# Reading a Nanobody Interface, One Mutant at a Time

The target is a Cupin 2 conserved barrel domain-containing protein from Rhodopirellula; the stretch used here may be one domain of it. Cupins are named for their small barrel of beta strands.

Target sequence: MVAKPEIVDLTRIKPVECPCGQARRAFAESPEFPGTLHLTQISLDAKPHHHRDHTEVYVILTCDADAAIELNGELHPVRPLMSILIPPGVQHRAVGKMEVLIVCTPEFDPADEHFGDPAVSSA

The binder is a nanobody, a single antibody domain that usually meets its target through three loops, CDR1, CDR2 and CDR3.

Starting design: QVQLVESGGGLVQAGGSLRLSCAASGSIFRVYIMGWYRQAPGKQREVVATSKRAGGIYYADSVKGRFTISRDNDKNTVDLQMNNLKPEDTADYYCRAFIRTSSGELGFYWGQGTQVTVSS

Structure prediction before any mutation:
């Protein structure tokens, strides 16, 4: 199977608004990549949320000195190049300002953002 | 467990149309990508068109404007409407899907293929 390589400069993608700031998303239409790649500028604190279908990997690119990631109610300070794997069902939110590279698989779907306690997921 | 079944192939004259359909069945939680690939004799298999559940659509350059992919997320089906067919569209056409099973496993699945022959 032969597919063409794709090259994207995320800084040239028009941002979209999201609850925590702005996101630039790539590869949503790529036939061979079963996910999406995001450059997310986080400037607003948001409510904790979780995904029922998606796994995300965060790679911190830049962040304020007091920035943190909240995972299941526990705050974890972050620094550049720290990476966080967030499986389905894990409550999470960014706290403070940061720029994050996010890999999401399967592909991002805004309908898969859920708020509140994820009842025990057995799935 | 998971099965993809294609239909709609056949023989058609150049300039004609065909509609391919693919249905995913079995122990499925969710279908994310559905798409069509083809392989002509002596050539490598190539992507024709894909549709991601969240709305992303891809077409190979050789089929843009002539082929239209559509999907039904409730029925787990994907169709390929092929218009203005050319002899170079002759190939085995395969359905492929990225599926999370009911047991939680995530992976790609292939159909067995359907033959399309376009006579000049």
């Amino acid at each position: 199977m032969v597919a063409k390589p794709e090259i994207v400069d995320l800084t040239r993608i028009k941002p979209v608004e999201c609850p925590c700031g702005q996101a630039r998303r790539a590869f949503a239409e790529s036939p061979e990549f079963p996910g999406t790649l995001h450059l997310t500028q986080i400037s607003l604190d948001a409510k904790p949320h979780h995904h029922r279908d998606h796994t995300e990997v965060y790679v911190i690119l830049t962040c304020d000195a007091d920035a943190a990631i909240e995972l299941n109610g526990e705050l974890h300070p972050v620094r550049p190049l720290m990476s966080i794997l967030i499986p389905p069902g894990v409550q999470h939110r960014a706290v403070g300002k940061m720029e994050v590279l996010i890999v999401c698989t399967p592909e991002f779907d805004p309908a898969d953002e859920h708020f509140g306690d994820p009842a025990v997921s057995s799935a | 467990q998971v099965q993809l079944v294609e239909s709609g192939g056949g023989l058609v004259q150049a300039g004609g149309s065909l509609r391919l359909s693919c249905a995913a069945s079995g122990s499925i939680f969710r279908v994310y990508i559905m798409g069509w690939y083809r392989q002509a004799p002596g050539k490598q298999r190539e992507v024709v068109a894909t549709s991601k559940r969240a709305g992303g659509i891809y077409y190979a350059d050789s089929v843009k404007g002539r082929f239209t992919i559509s999907r039904d997320n409730d029925k787990n089906t994907v169709d390929l409407q092929m218009n203005n067919l050319k002899p170079e569209d002759t190939a085995d056409y395969y359905c492929r899907a990225f599926i999370r099973t009911s047991s939680g496993e995530l992976g790609f699945y292939w159909g067995q293929g359907t033959q399309v022959t376009v006579s000049s």

Both chains are numbered sequentially from their first residue as shown. The target site is mostly loop: the start of the chain (Met1, Val2), the stretch from Phe27 to Gly35, the pair Arg52 and Asp53, and the segment from Pro106 to Asp109. Thr36 adds a strand residue. The surface mixes acidic side chains with prolines and other nonpolar groups.

Structures and binding effects here are all computed, not measured at the bench. Each mutant is compared with the current lead, the best-ranked design up to that point.

## 1. K52R

What happens when Lys52, in the binder's CDR2, becomes arginine?

Prediction: K52R is strongly advantageous and becomes the current lead. The starting design has no reliable modelled pose, so there are no old contacts to compare. In the new model, Arg52 hydrogen-bonds to the backbone of the target's Phe27, Ser30, Phe33 and Gly35, lies against Ala28 and Glu107, and forms a salt bridge with Glu107. Arginine probably helps because its broad charged group can serve several polar partners at once.

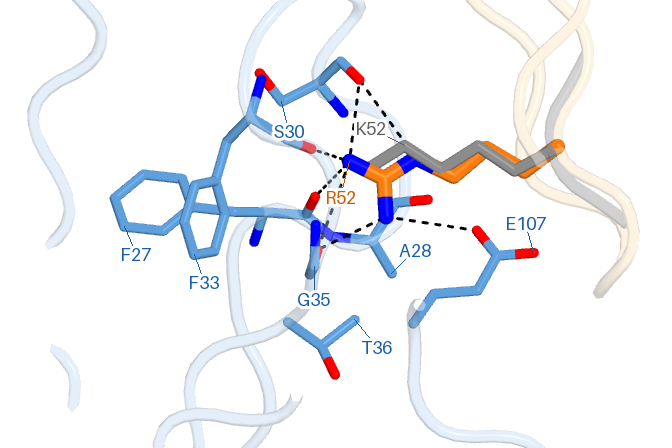
Close-up of K52R, with the old side chain gray, the new one orange and target residues blue, including Phe27, Ala28, Ser30, Phe33, Gly35 and Glu107. Each close-up shows one of several predicted models, with close polar atoms joined by dashes; some don't hold up in repeat predictions, and the text doesn't count them.

## 2. R52L, R53N and R100K

Can CDR2 take leucine at 52 and asparagine at 53 while CDR3 takes lysine at 100?

Prediction: the triple mutant is strongly damaging, and the current lead stays. Its pose can no longer be modelled reliably. In the lead, Arg52 holds the network just described, the backbone of Arg53 hydrogen-bonds to the target's Glu107, and Arg100 pairs with Asp53 through a salt bridge and a hydrogen bond to its backbone. Leucine cannot replace Arg52's charge, a likely part of the loss, though the three mutations are not separated.

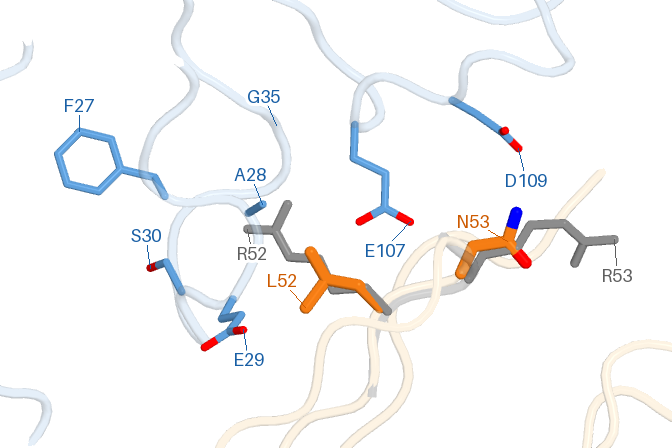
Close-up of R52L and R53N laid onto the earlier design's pose, near the target's Phe27, Ala28, Glu29, Ser30, Gly35, Glu107 and Asp109.

## 3. R30K and F108W

What if Arg30 in CDR1 becomes lysine and Phe108 in CDR3 becomes tryptophan?

Prediction: the pair is tolerated, ranking level with the current lead, which is kept. Lys30 preserves both the contact and the salt bridge with the target's Asp53, presumably because it keeps the positive charge. Phe108 rests on Pro34, whereas Trp108 only grazes Pro31, Glu32 and Pro34. The binder's Phe98 also loses its contact with Pro106.

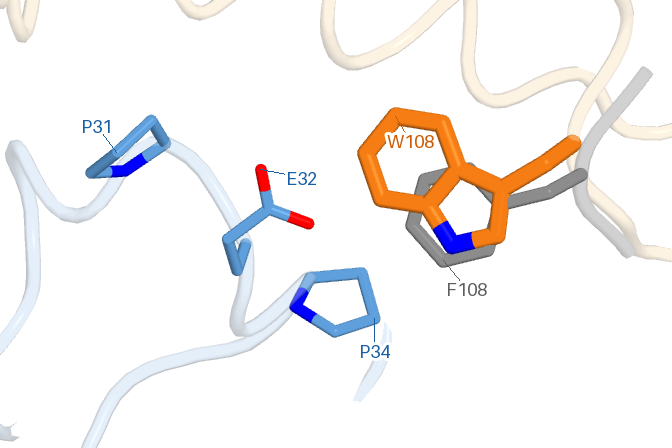
Close-up of F108W near the target's Pro31, Glu32 and Pro34.

## 4. Y32L, Y58R and F108V

How does the interface respond to leucine at 32 in CDR1, arginine at 58 in CDR2 and valine at 108 in CDR3?

Prediction: strongly damaging; the mutant ranks far lower and the lead is unchanged. No dependable pose remains. Before the change, Tyr32 hydrogen-bonds to the target's Asp53 and lies against Asp53 and Pro106, Tyr58 covers Pro31, and Phe108 covers Pro34. All three mutations remove an aromatic ring, which may weaken the cover over these prolines, but their separate effects are unknown.

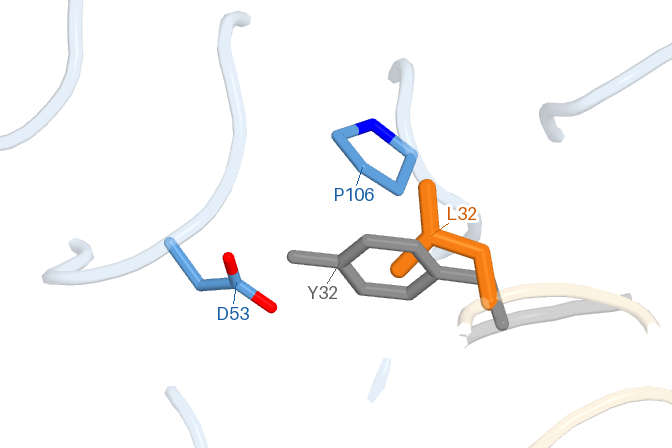
Close-up of Y32L laid onto the earlier design's pose, near the target's Asp53 and Pro106.

## 5. T50A and F98Y

What do alanine at 50 in CDR2 and tyrosine at 98 in CDR3 do together?

Prediction: the pair is advantageous, and both mutations carry forward in a new current lead. Residue 50 touches the target's Pro31 before and after, and residue 98 keeps Pro34 and Pro106. Elsewhere, Arg45 gains contact with Met1 but loses a backbone hydrogen bond with Val2, while Arg52 loses its contact with Glu107 and Leu106 loses Pro106. These contacts do not explain the gain.

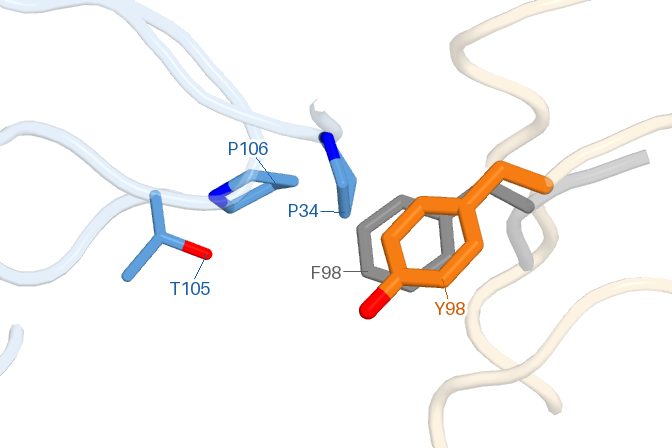
Close-up of F98Y near the target's Pro34, Thr105 and Pro106.

## 6. F29Y, Y32F and F108W

What if CDR1 takes tyrosine at 29 and phenylalanine at 32, while CDR3 takes tryptophan at 108?

Prediction: this mutant ranks higher, and all three mutations join the current lead. Phe29 only brushes the target's Asp53; Tyr29 hydrogen-bonds to it. Phe32 gives up Tyr32's hydrogen bond to Asp53 but still lies against Asp53 and Pro106. Trp108 settles against Glu32, which Phe108 touched only lightly. Arg52 gains hydrogen bonds to the backbone of Ala28 and Pro34 and regains contact with Glu107, while Arg45 loses Met1. Tyr29's added polar group may help, but credit belongs to the set.

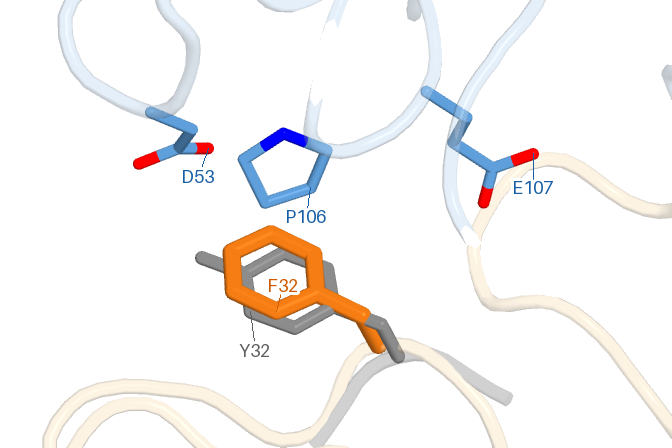
Close-up of Y32F near the target's Asp53, Pro106 and Glu107.

## 7. Y58W and W108Y

Can tryptophan serve at 58 in CDR2 while tyrosine serves at 108 in CDR3?

Prediction: the exchange is damaging, so the lead stays. Trp58 still covers the target's Pro31. Tyr108 trades Trp108's contact with Glu32 for a hydrogen bond to that residue's backbone. Arg52 gains contact with Pro34 but loses Glu29 and its hydrogen bond to the backbone of Ala28. Arg96 gains a hydrogen bond to the backbone of Pro31, and Arg100 loses one to the backbone of Asp53. The disturbed arginine contacts may contribute to the lower rank.

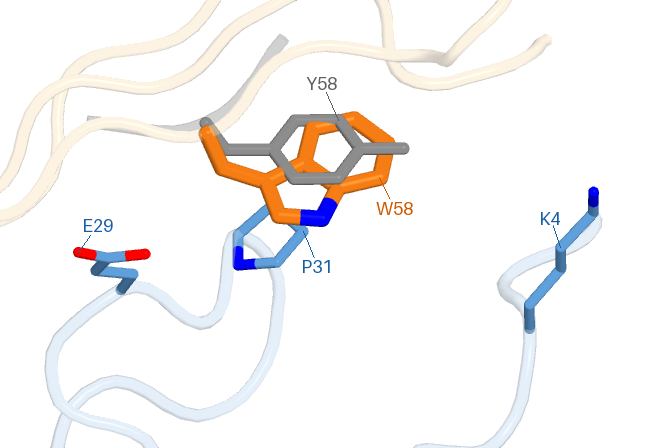
Close-up of Y58W near the target's Lys4, Glu29 and Pro31.

## 8. Y98T

What does threonine do in place of Tyr98 in CDR3?

Prediction: Y98T alone is strongly damaging and is not carried forward. Tyr98 lies against the target's Pro34; Thr98 makes only a glancing contact. Arg52 also loses Glu29 and its hydrogen bonds to the backbone of Ala28 and Pro34. Threonine is smaller and has no aromatic ring, so it probably covers the proline poorly.

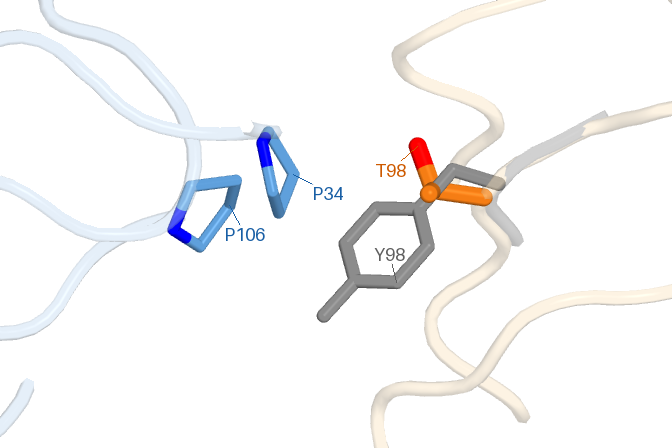
Close-up of Y98T near the target's Pro34 and Pro106.

## 9. Y29A, F32Y and W108N

How does the design fare with alanine at 29 and tyrosine at 32 in CDR1, plus asparagine at 108 in CDR3?

Prediction: the mutant ranks far lower, leaving the lead in place. Ala29 loses the hydrogen bond to the target's Asp53, and Asn108 loses Glu32; neither finds a lasting replacement. Tyr32 keeps Pro106 but not Asp53. Arg96 swaps its salt bridge with Glu32 for a hydrogen bond to the backbone of Pro31. Arg52 gains Pro34 but loses Glu29 and the hydrogen bond to the backbone of Ala28. The smaller side chains at 29 and 108 plausibly leave gaps, though no single mutation can be blamed.

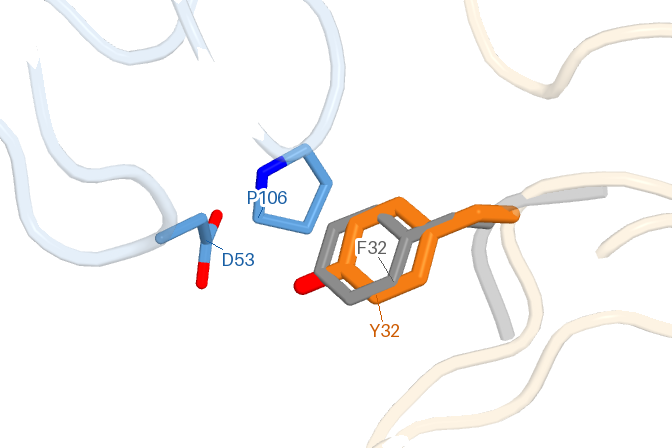
Close-up of F32Y near the target's Asp53 and Pro106.

## 10. R52A

What remains if Arg52 in CDR2 is cut back to alanine?

Prediction: R52A is strongly damaging by itself, and arginine stays in the lead. Arg52 hydrogen-bonds to the backbone of the target's Phe27, Ala28, Ser30, Phe33, Pro34 and Gly35, touches Ala28, Glu29 and Glu107, and forms a salt bridge with Glu107. With alanine, no reliable pose is modelled. The likely reason is simple: alanine has neither the charge nor the reach to replace that network.

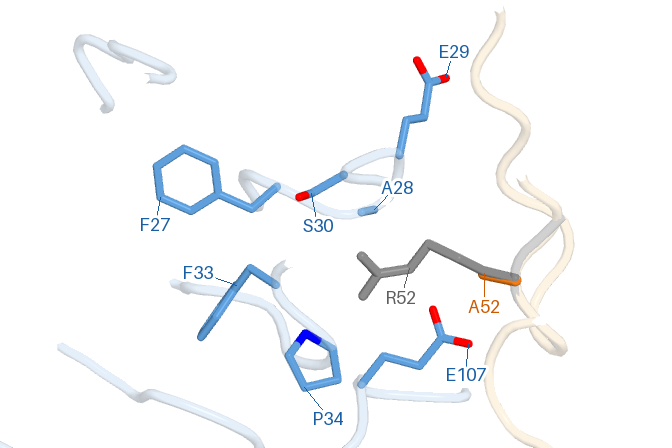
Close-up of R52A laid onto the earlier design's pose, near the target's Phe27, Ala28, Glu29, Ser30, Phe33, Pro34 and Glu107.

## 11. Y29H and Y58V

Can histidine replace Tyr29 in CDR1 while valine replaces Tyr58 in CDR2?

Prediction: strongly damaging, with no change of lead. His29 still hydrogen-bonds to the target's Asp53, and Val58 still touches Pro31. The visible losses are at Arg52: Glu29 and the hydrogen bonds to the backbone of Ala28 and Pro34. Valine's smaller, nonaromatic surface may cover Pro31 less well, but the contacts only partly explain the size of the drop.

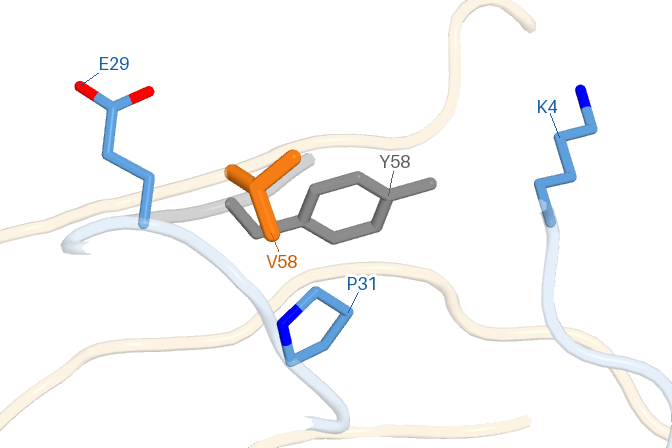
Close-up of Y58V near the target's Lys4, Glu29 and Pro31.

## 12. I33W, R52P and A54Y

What if CDR1 takes tryptophan at 33 and CDR2 takes proline at 52 and tyrosine at 54?

Prediction: the triple mutant is strongly damaging, and none of it is kept. The model gives no trustworthy pose. In the lead, Ile33 rests on the target's Pro34, Arg52 holds its wide network, and Ala54 touches Glu107 and Asp109 while its backbone hydrogen-bonds to Glu107. Proline lacks arginine's charge, and R52A shows that losing this side chain is enough for a large predicted drop. The effects of the other two mutations remain unknown.

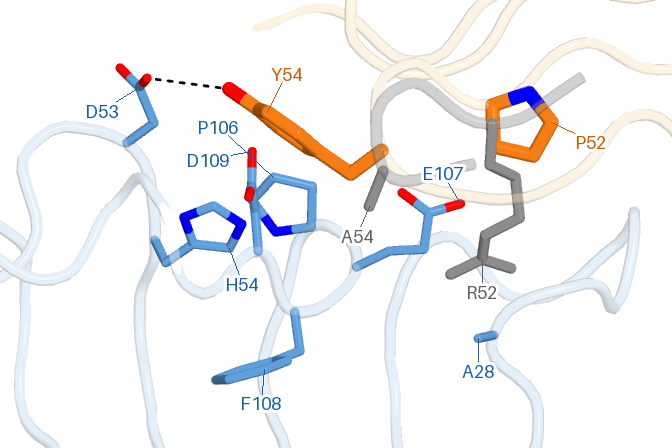
Close-up of R52P and A54Y near the target's Ala28, Asp53, His54, Pro106, Glu107, Phe108 and Asp109.

## 13. A54K, G56Y and R96H

Do lysine at 54 and tyrosine at 56 in CDR2 work alongside histidine at 96 in CDR3?

Prediction: the combination ranks far lower, and the lead holds. Lys54 gains a salt bridge with the target's Asp109 but loses its contact with Glu107 and the backbone hydrogen bond there. Tyr56 settles on Ala28 and Glu29, which Gly56 only skimmed. His96 loses Arg96's salt bridge with Glu32, perhaps because histidine is less reliably charged. Phe32 gains Glu107 and Val47 gains Ala3, while Gln44 loses Val2 and Arg52 loses Glu29 and the hydrogen bond to the backbone of Pro34. New contacts evidently do not guarantee a better rank.

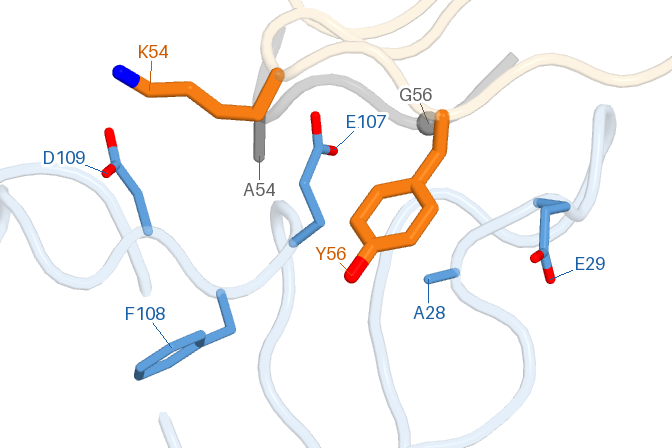
Close-up of A54K and G56Y near the target's Ala28, Glu29, Glu107, Phe108 and Asp109.

## 14. F32W

What does a larger aromatic ring do at position 32 in CDR1?

Prediction: F32W is tolerated, ranking about level, so the lead keeps phenylalanine. Trp32 still lies against the target's Asp53 and Pro106, consistent with a preference for an aromatic side chain. Arg45 gains Met1, while Arg52 loses its hydrogen bond to the backbone of Pro34 and Arg100 loses the one to the backbone of Asp53.

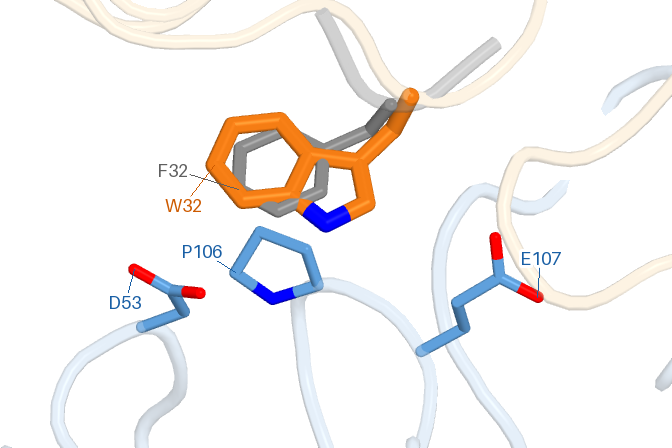
Close-up of F32W near the target's Asp53, Pro106 and Glu107.

## 15. Y29K, R52K and G56M

Can lysine stand in at 29 in CDR1 and 52 in CDR2, with methionine at 56 in CDR2?

Prediction: strongly damaging; the lead is untouched. Lys29 loses the hydrogen bond to the target's Asp53. Lys52 keeps hydrogen bonds to the backbone of Ala28, Ser30 and Phe33 and touches Ala28, Pro31 and Glu107, but loses the remaining backbone partners and the salt bridge. Met56 gains Ala28 and Glu29, while Ala54 loses its backbone hydrogen bond to Glu107. Lysine's smaller charged group probably serves fewer partners than arginine's, although three mutations share this result.

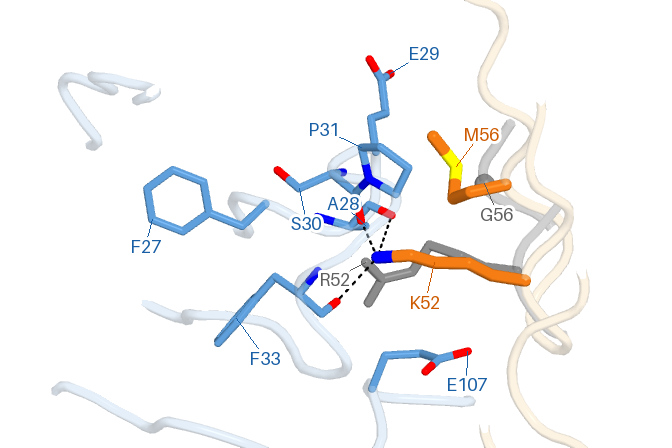
Close-up of R52K and G56M near the target's Phe27, Ala28, Glu29, Ser30, Pro31, Phe33 and Glu107.

## 16. R96V and L106I

What follows when two CDR3 residues change, Arg96 to valine and Leu106 to isoleucine?

Prediction: the pair is strongly damaging and is set aside. Ile106 still touches the target's Pro106, as Leu106 does. Val96 loses the salt bridge with Glu32 and finds no stable substitute. An uncharged side chain cannot pair with that acid, which may account for much of the loss, but the mutations are not tested separately.

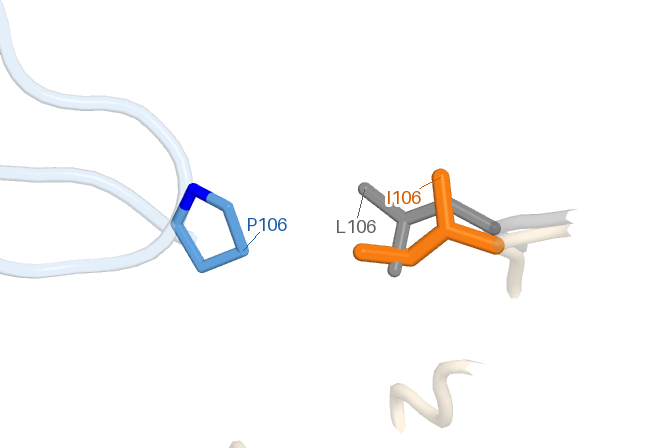
Close-up of L106I near the target's Pro106.

## 17. Y98W

Would tryptophan suit position 98 in CDR3 better than tyrosine?

Prediction: Y98W is strongly damaging, and Tyr98 stays. Trp98 still lies against the target's Pro34. The only listed loss is Arg52's hydrogen bond to the backbone of Pro34, which F32W also loses without a clear penalty. The contacts therefore leave this result unexplained; tryptophan's extra bulk is one possibility.

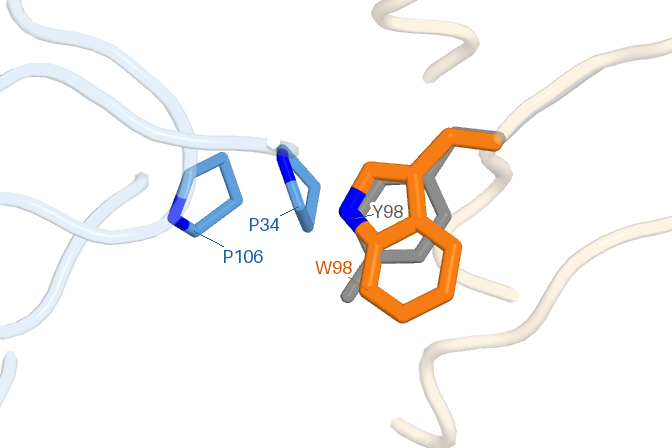
Close-up of Y98W near the target's Pro34 and Pro106.

## The final lead

The best-ranked design carries K52R, T50A, F98Y, F29Y, Y32F and F108W. It is predicted to rank far above the starting design, with moderate confidence in its modelled interface.

Final design: QVQLVESGGGLVQAGGSLRLSCAASGSIYRVFIMGWYRQAPGKQREVVAASRRAGGIYYADSVKGRFTISRDNDKNTVDLQMNNLKPEDTADYYCRAYIRTSSGELGWYWGQGTQVTVSS

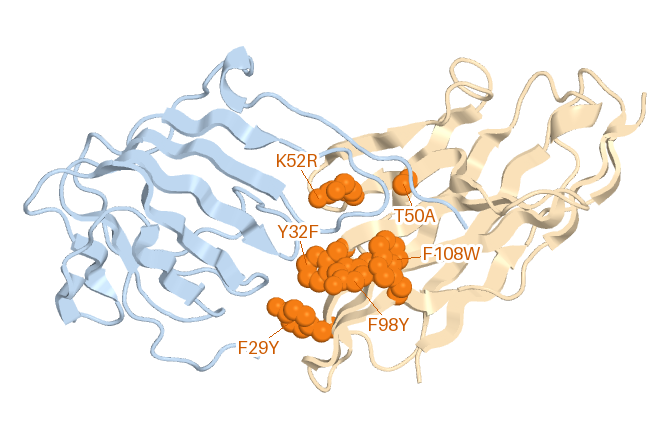
The whole final complex, with the target pale blue, the binder pale orange and the side chains that differ from the start shown as orange spheres.

## What this target wants from a binder

The predictions favor arginine at binder position 52 above all. It reaches the backbone of the target's Phe27 to Gly35 loop and pairs with Glu107. Alanine alone is strongly damaging there, and leucine, proline and lysine all appear in failed combinations.

Position 98 favors tyrosine against Pro34: threonine and tryptophan each fail alone, so an aromatic ring is not sufficient. Position 32 favors an aromatic side chain beside Asp53 and Pro106, with phenylalanine and tryptophan ranking about equally.

Other preferences are less certain because mutations came together. Tyrosine at 29, facing Asp53, and tryptophan at 108, against Glu32, belong to the best design. Tyrosine at 58 covers Pro31, and its tested replacements all sit in lower-ranked mutants. A positive charge suits position 30 beside Asp53, where lysine is tolerated in a pair. Arginine at 96 pairs with Glu32, and both mutants that replace it rank far lower. Small alanine at 54 also looks worth keeping.

The predictions advise against removing positive charge that faces the target's acids, trimming aromatic cover over its prolines, or trusting an added contact at 54 or 56 to offset losses elsewhere.